User: The target is a bacterial DUF5615 family PIN-like protein.

Target sequence: MKFLIDECLSPDLVAIARRKGFYESTHITWLGLQSASDWTIVPRAVEDGYVIVTNNTTDFTSLVERETIHAGLVCLNIEPAHMSLNSQKCLFEYALEQLQGEEPINEVLDITLTDKGIRAVRYEWPSRS

Starting nanobody, numbered sequentially along the chain: QVQLVESGGGLVQAGGSLRLSCAASGFTFSDYIMAWYRQAPGKEREWVAAIQSRDGSTRYADSVKGRFTISRDNAKNTVYLQMNSLKPEDTAVYYCNVLLILPGGSVAEYWGQGTQVTVSA

Modelled complex:
């Protein structure tokens, strides 16, 4: 399992992934794709077998819906007022615990930081049945 | 300016051994992950082994467990990959990688130039 961290999230999340044993994980900017559109990024990530990690749930769920198969989408929903390196790390560590080392093929793991804690929803996407 | 220089690649018969070296220079931070990756012709680059500076812990890809050993010489600022019981499927360009974990939580990634390992049947 390997993660591709979206441009709007910190490259520090790559260190978290690699410390957990996912050494092929990387960041969009390290692939030279920082100016590329999500239209370009999503098909490449799917072809290369990356689990995409993003804070842009709406755009990325729409784009992965177009793929026949994808390795999974992890959405970290953090409102701008709560956006920090620590909140990103907290949600991503939580996501890794929910996955338990299993690739979320054709699934979305949607995680939200709320005032009361972390809320997570995991579902098949697109819904084929 | 971080530099990684690999050496020790070459041609070896199946069942043989090689020792790869990665000499690192140009960083003073104590928190990093050094790793070996490899890329065979027509294949994606894959992770092989890693060592973490913080606790010296090591990890290996399943395909090399029990055959390869990663180690570090702190005095020489060098990481090694001892490769034993080599197989033709180990043939690849081997790359050294460092992920530096900087104070304040920033990270930076650096790659070496690669060294060719060829294992003949």
């Amino acid at each position: 399992m390997k993660f591709l961290i979206d441009e709007c999230l910190s490259p520090d999340l790559v260190a978290i992934a690699r410390r957990k044993g996912f050494y092929e994980s990387t960041h969009i900017t390290w692939l030279g794709l920082q100016s590329a559109s999500d239209w370009t990024i999503v098909p490449r990530a799917v072809e290369d077998g990356y689990v995409i990690v993003t804070n842009n749930t709406t755009d990325f769920t729409s784009l992965v819906e177009r793929e026949t198969i994808h390795a999974g989408l992890v959405c970290l929903n953090i409102e701008p007022a709560h956006m920090s390196l620590n909140s990103q790390k907290c949600l991503f560590e939580y996501a890794l615990e929910q996955l338990q080392g299993e690739e979320p093929i054709n699934e979305v793991l949607d995680i939200t930081l709320t005032d009361k804690g972390i809320r997570a929803v995991r579902y098949e996407w697109p819904s084929r049945s | 300016q971080v530099q990684l220089v690999e050496s020790g690649g070459g041609l070896v018969q199946a069942g043989g051994s090689l020792r790869l070296s990665c000499a690192a220079s140009g960083f003073t931070f104590s928190d990093y992950i050094m790793a070996w990756y490899r890329q065979a012709p027509g294949k994606e680059r894959e992770w092989v082994a890693a060592i973490q500076s913080r606790d010296g812990s090591t990890r290996y890809a399943d395909s090399v467990k029990g055959r390869f050993t990663i180690s570090r010489d702190n005095a020489k600022n060098t990481v090694y990959l001892q490769m034993n019981s080599l197989k033709p499927e180990d043939t690849a360009v081997y790359y050294c990688n460092v992920l530096l974990i900087l104070p304040g939580g920033s990270v930076a990634e650096y790659w070496g130039q690669g060294t060719q390992v060829t294992v003949s049947a």

Expert: All structures and binding effects here are computed predictions, not experimental findings.

User: Suppose Ile33Asp were present. Would this nanobody become a poorer binder of the target?

Expert: Yes, it is predicted to be far poorer. Ile33, in CDR1, rests against the target's Arg18, whereas the variant has no reliable bound pose. Although aspartate might seem a good partner for arginine, this spot probably needs nonpolar packing. The starting design remains the running best.

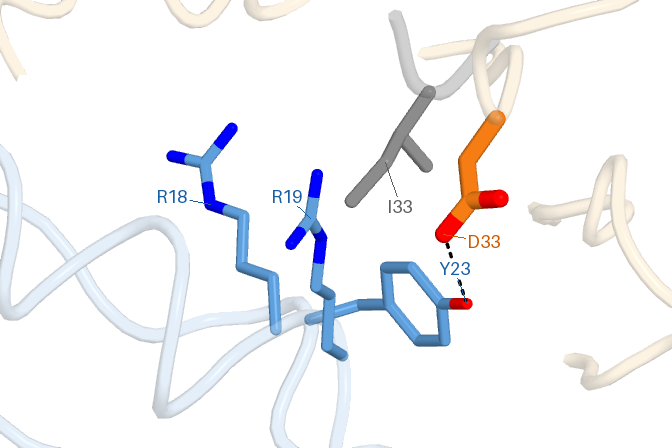
Ile33Asp beside target Arg18, Arg19 and Tyr23, with the old side chain gray, the new one orange and target residues blue. Only one of the repeated predictions is pictured each time, with dashes for its possible hydrogen bonds; the discussion ignores those that don't recur across predictions.

User: Can Gln52Gly with Ser106Gly be regarded as beneficial for engagement of the target?

Expert: No, the pair is modelled as highly detrimental and is dropped. Gln52 in CDR2 lies against the target's Arg19 and hydrogen-bonds to it, while Ser106 in CDR3 grazes target Asp12. The variant cannot be placed with confidence. Glycine removes both side chains and may loosen the loops.

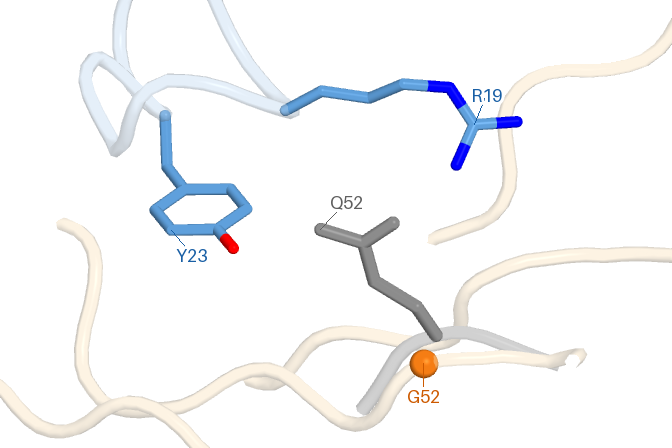
Gln52Gly near target Arg19 and Tyr23, with the variant overlaid on the earlier pose.

User: Is the variant with Arg54Glu and Gly105Arg worse at binding than the running best?

Expert: No, it is predicted to be better and becomes the running best. Arg54 in CDR2 puts a positive charge near the target's Arg19, which the new glutamate only brushes. In CDR3, Gly105 skims target Asp12 and Leu85, while Arg105 makes no lasting contact. Relief of repulsion is the likeliest explanation, though neither substitution is tested alone.

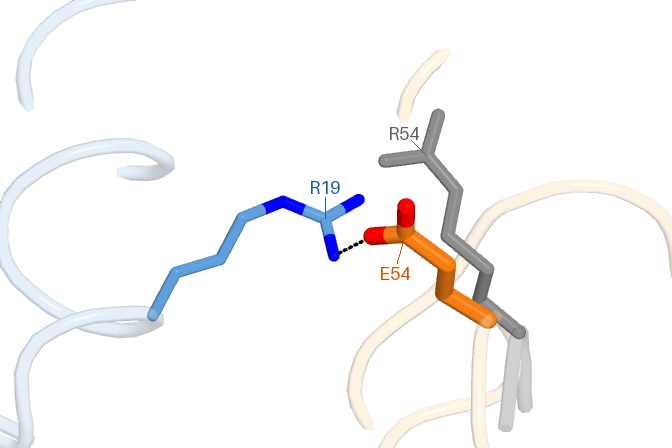
Arg54Glu beside target Arg19.

User: Would you keep a Gln52Asp variant or drop it?

Expert: Keep it; predicted binding improves, making it the running best. Going into this round, the binder's Gln52 simply leans on target Arg19. Aspartate preserves that contact and adds a salt bridge, which plausibly explains the gain.

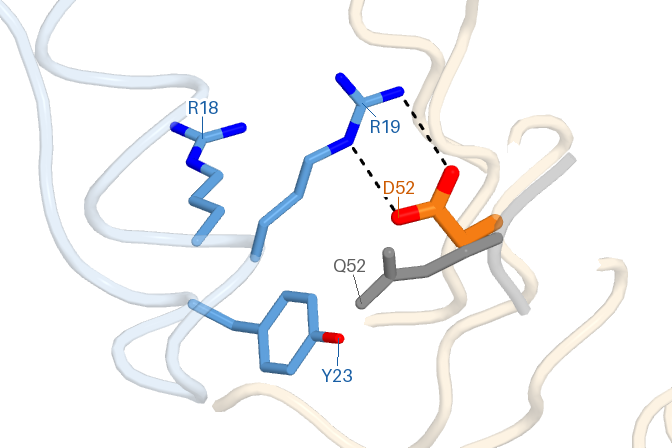
Gln52Asp with target Arg18, Arg19 and Tyr23.

User: Suppose Ile33Phe and Arg59Lys were present. Would the nanobody become a poorer binder?

Expert: Yes, a much poorer one in the model, so neither is kept. The binder's Ile33 now sits against target Arg19, while phenylalanine meets Tyr23 instead. In CDR2, lysine retains Arg59's contact with target Tyr23 but loses its hydrogen bond to the Arg19 backbone.

Elsewhere, binder Tyr37 gains a hydrogen bond to target Arg18, but Asp31 and Glu44 lose their salt bridges to target Arg19 and Lys2, and Ile101 leaves target Ala15. The bulky ring, the lost backbone bond or both may shift the interface.

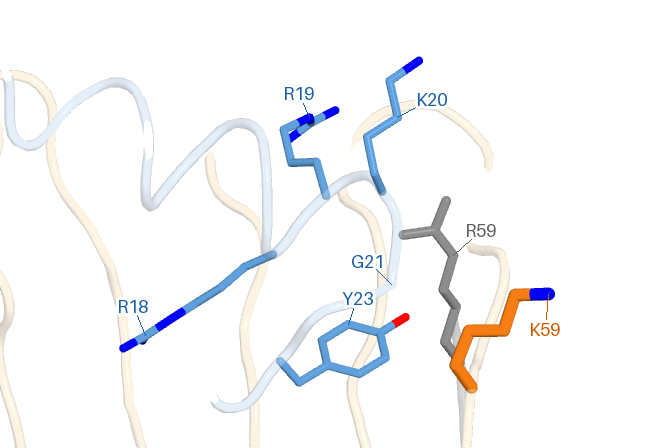
Arg59Lys near target Arg19, Gly21 and Tyr23.

User: Can Asp52Glu with Ser57Glu be regarded as beneficial?

Expert: No, the computed effect is strongly detrimental, and the running best stands. In CDR2, Asp52 forms a salt bridge with target Arg19, while Ser57 has no stable contact. The variant yields no trustworthy pose. Glutamate keeps the charge at 52, so its extra length may fit badly, but the new charge at 57 could also be responsible.

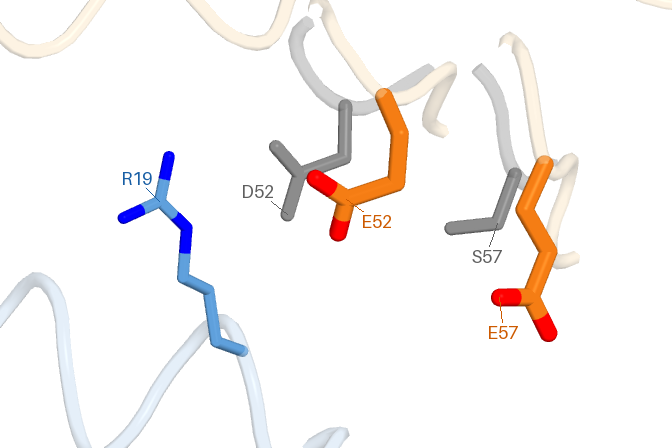
Asp52Glu and Ser57Glu near target Arg19, overlaid on the earlier pose.

User: Is the variant with Asp52Glu and Glu109Asp worse than the running best?

Expert: Yes, it is predicted to bind far worse and is discarded. Glu109 in CDR3 forms a salt bridge with target Arg18 and lies against Trp30, and a shorter aspartate may not reach them. Again no dependable pose emerges. Asp52Glu is common to both rounds, which casts suspicion on it without isolating it.

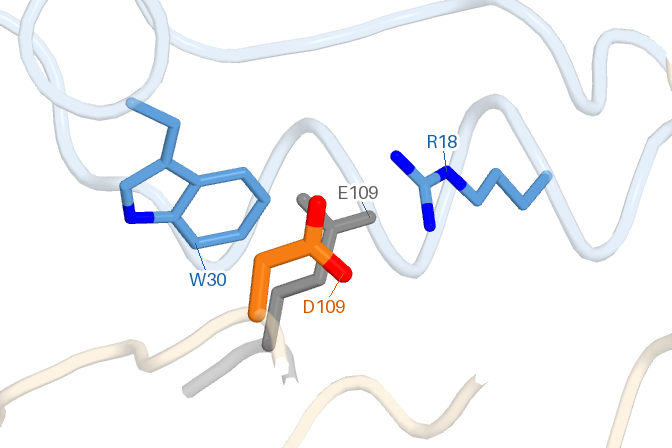
Glu109Asp near target Arg18 and Trp30, overlaid on the earlier pose.

User: Would you keep or drop Phe29Ser with Ile33Leu?

Expert: Keep it as the running best; modelled binding improves. In CDR1, position 29 has no steady contact before or after. Leu33 trades isoleucine's contact with target Arg19 for Arg18 and Tyr23, and binder Val107 gains contact with target Ala15. Leucine's different branching may suit this surface, though an indirect contribution from Ser29 is possible.

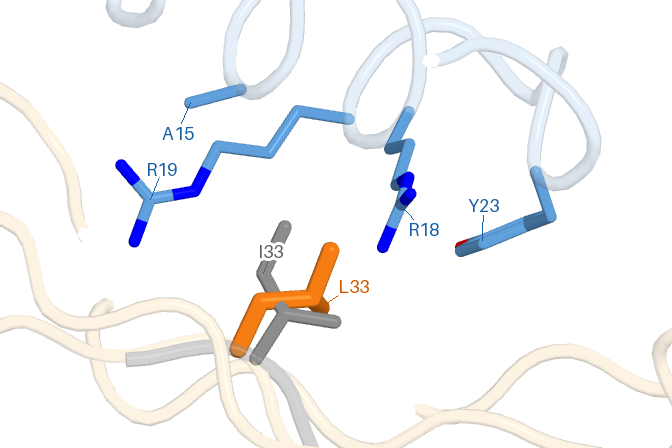
Ile33Leu among target Ala15, Arg18, Arg19 and Tyr23.

User: Suppose Ile101Asn and Ser106Thr were present. Would this be a poorer binder?

Expert: No, it is expected to be about as good, so the running best stays. In CDR3, Asn101 gives up isoleucine's contact with target Ala15. Ser106 rests on target Pro11, whereas threonine only grazes Ser10, Pro11 and Asp12. Binder Val107 also leaves Pro11, but Tyr37 and Leu99 gain contacts with target Tyr23 and Val14, perhaps compensating.

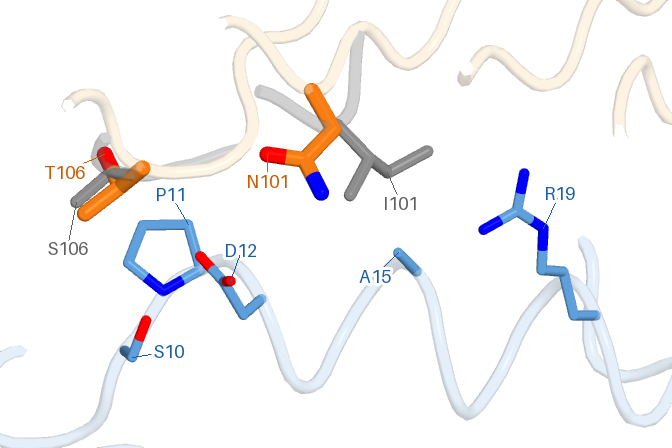
Ser106Thr and Ile101Asn near target Ser10, Pro11, Asp12 and Ala15.

User: Can Ile101Asn with Ser106Asn be regarded as beneficial?

Expert: No, the pair is predicted to be inconsequential and is not carried forward. Asn106 keeps serine's contact with target Pro11, while position 101 again lets go of target Ala15. Binder Leu99 gains target Val14, Val107 loses target Pro11, and Arg59 loses its bond to the target's Arg19 backbone. Both rounds suggest that positions 101 and 106 have some latitude.

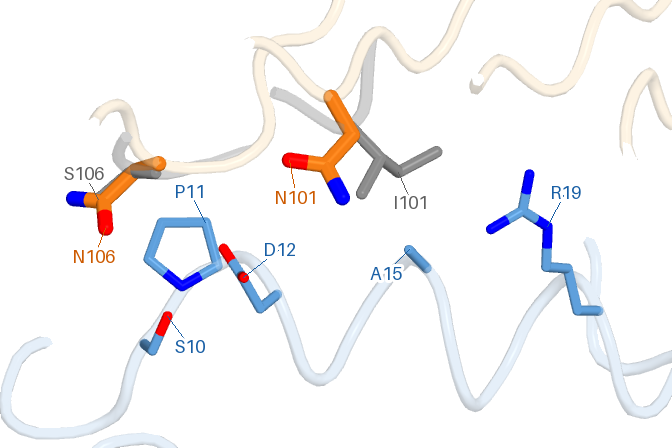
Ser106Asn and Ile101Asn near target Pro11, Asp12 and Ala15.

User: Is the variant with Asp52Pro and Arg105His worse than the running best?

Expert: Yes, its computed binding is far worse, and it is dropped. Pro52 forfeits the salt bridge to target Arg19, while His105 settles against target Leu85 where arginine only brushes Asp12. Binder Arg59, Leu99 and Ile101 also lose contacts with the target's Arg19 backbone, Arg18 and Ala15, respectively. Proline removes a charge and may distort CDR2, though histidine's share is unknown.

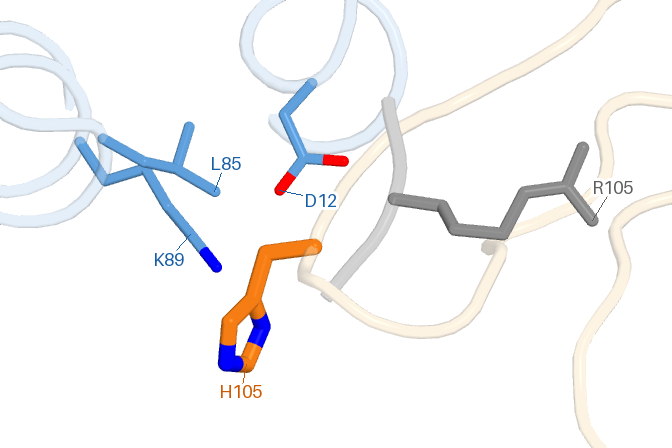
Arg105His near target Asp12, Leu85 and Lys89, with the old binder overlaid on the new pose.

User: Would you keep or drop Arg59Leu with Glu109Phe?

Expert: Drop it; predicted binding suffers greatly. Binder Arg59 bonds to the target's Arg19 backbone and lies on Tyr23, while Glu109 engages target Arg18 and Trp30. The variant has no convincing pose. Neither nonpolar replacement can supply the hydrogen bond or salt bridge, and either loss could matter.

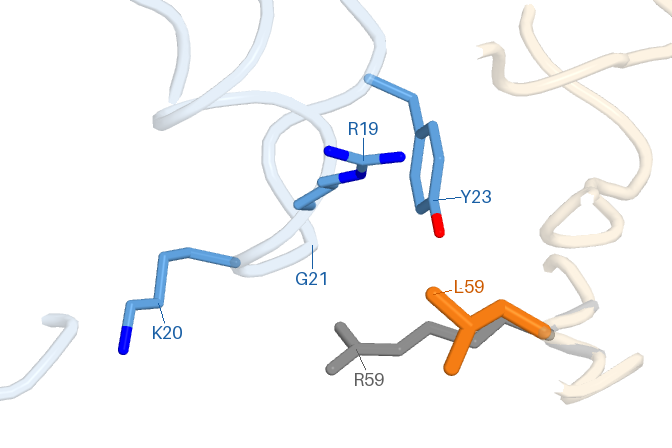
Arg59Leu near target Arg19, Gly21 and Tyr23, overlaid on the earlier pose.

User: Suppose Arg59Trp alone were present. Would the binder be poorer?

Expert: Yes, far poorer by prediction, so Arg59 stays. Tryptophan merely skims target Arg19, losing arginine's backbone hydrogen bond and its contact with Tyr23. Binder Trp47 and Asn97 lose hydrogen bonds to target Glu24 and Arg18, and Ser106 leaves target Pro11. The rigid ring apparently cannot replace a long, flexible chain with a polar tip.

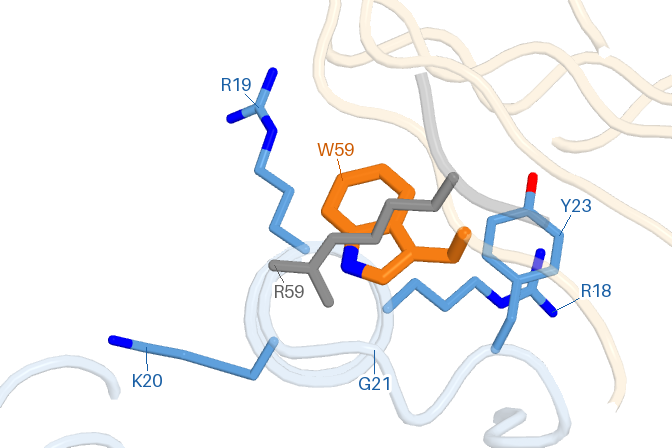
Arg59Trp near target Arg18, Arg19 and Tyr23.

User: Can Asp31Glu with Tyr32Glu be regarded as beneficial?

Expert: No, the modelled effect is negligible, leaving the running best unchanged. In CDR1, Glu31 keeps the salt bridge to target Arg19 and adds packing, while Glu32 loses tyrosine's faint touch on it. Binder Glu54 also gains a salt bridge there. That arginine already has acidic partners, so more may add little.

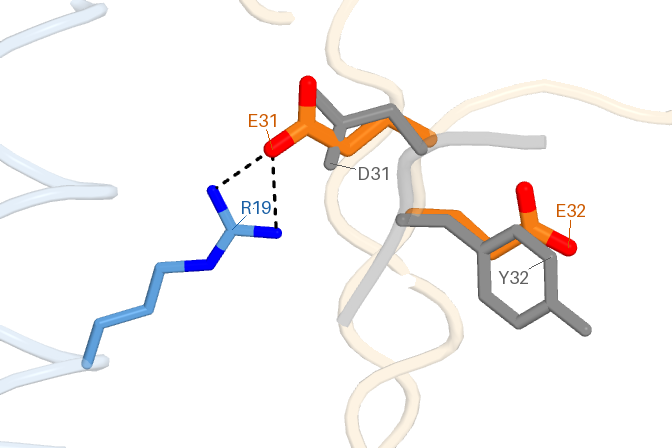
Asp31Glu and Tyr32Glu beside target Arg19.

User: Is the variant with Tyr32Met and Glu54Met worse than the running best?

Expert: No, it is predicted to be equivalent and is not adopted. Both positions only graze target Arg19, before and after. An acid at 54 thus seems dispensable, suggesting that any earlier benefit there comes from removing arginine.

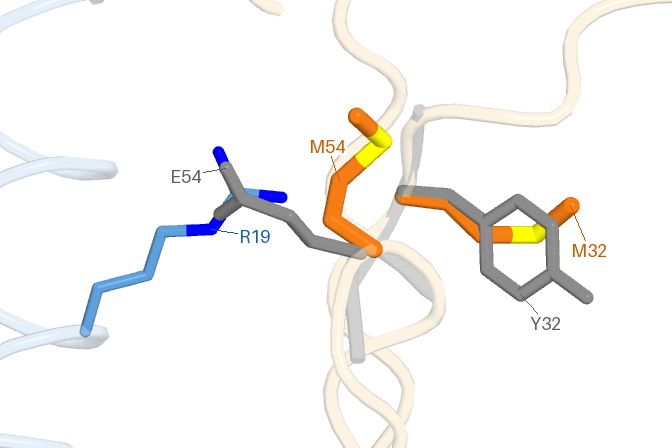
Tyr32Met and Glu54Met beside target Arg19.

User: Which design is best overall?

Expert: The one carrying Phe29Ser, Ile33Leu, Gln52Asp, Arg54Glu and Gly105Arg. It is predicted to bind far better than the start, with a confidently modelled interface.

Its sequence: QVQLVESGGGLVQAGGSLRLSCAASGFTSSDYLMAWYRQAPGKEREWVAAIDSEDGSTRYADSVKGRFTISRDNAKNTVYLQMNSLKPEDTAVYYCNVLLILPGRSVAEYWGQGTQVTVSA

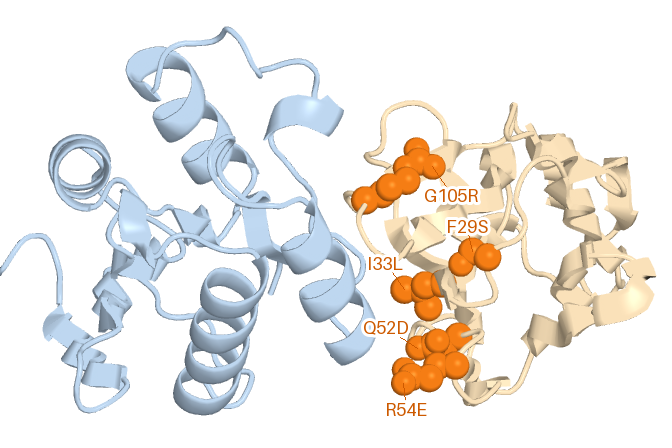
The final complex, with the target pale blue, the binder pale orange and side chains that differ from the start as orange spheres.

User: What does this target want from a binder?

Expert: The predictions favor acidic partners for two target arginines: binder Asp31 and Asp52 for Arg19, and Glu109 for Arg18, which also takes hydrogen bonds from binder Tyr37 and Asn97. Around target Tyr23, they favor a medium aliphatic residue such as Leu33, alongside Trp47, Ala50 and Arg59, which also bonds to the target backbone. The binder's nonpolar Leu99 and Val107 cover target Ala15 and Trp30, though neither is varied. Binder positions 32, 101 and 106 appear tolerant, and 31 accepts either acid.

The predictions argue against aspartate at 33 and tryptophan at 59. With less certainty, because the substitutions come in pairs, they also disfavor phenylalanine at 33, glycine, proline or glutamate at 52, arginine at 54, lysine or leucine at 59, and a shorter or nonpolar residue at 109.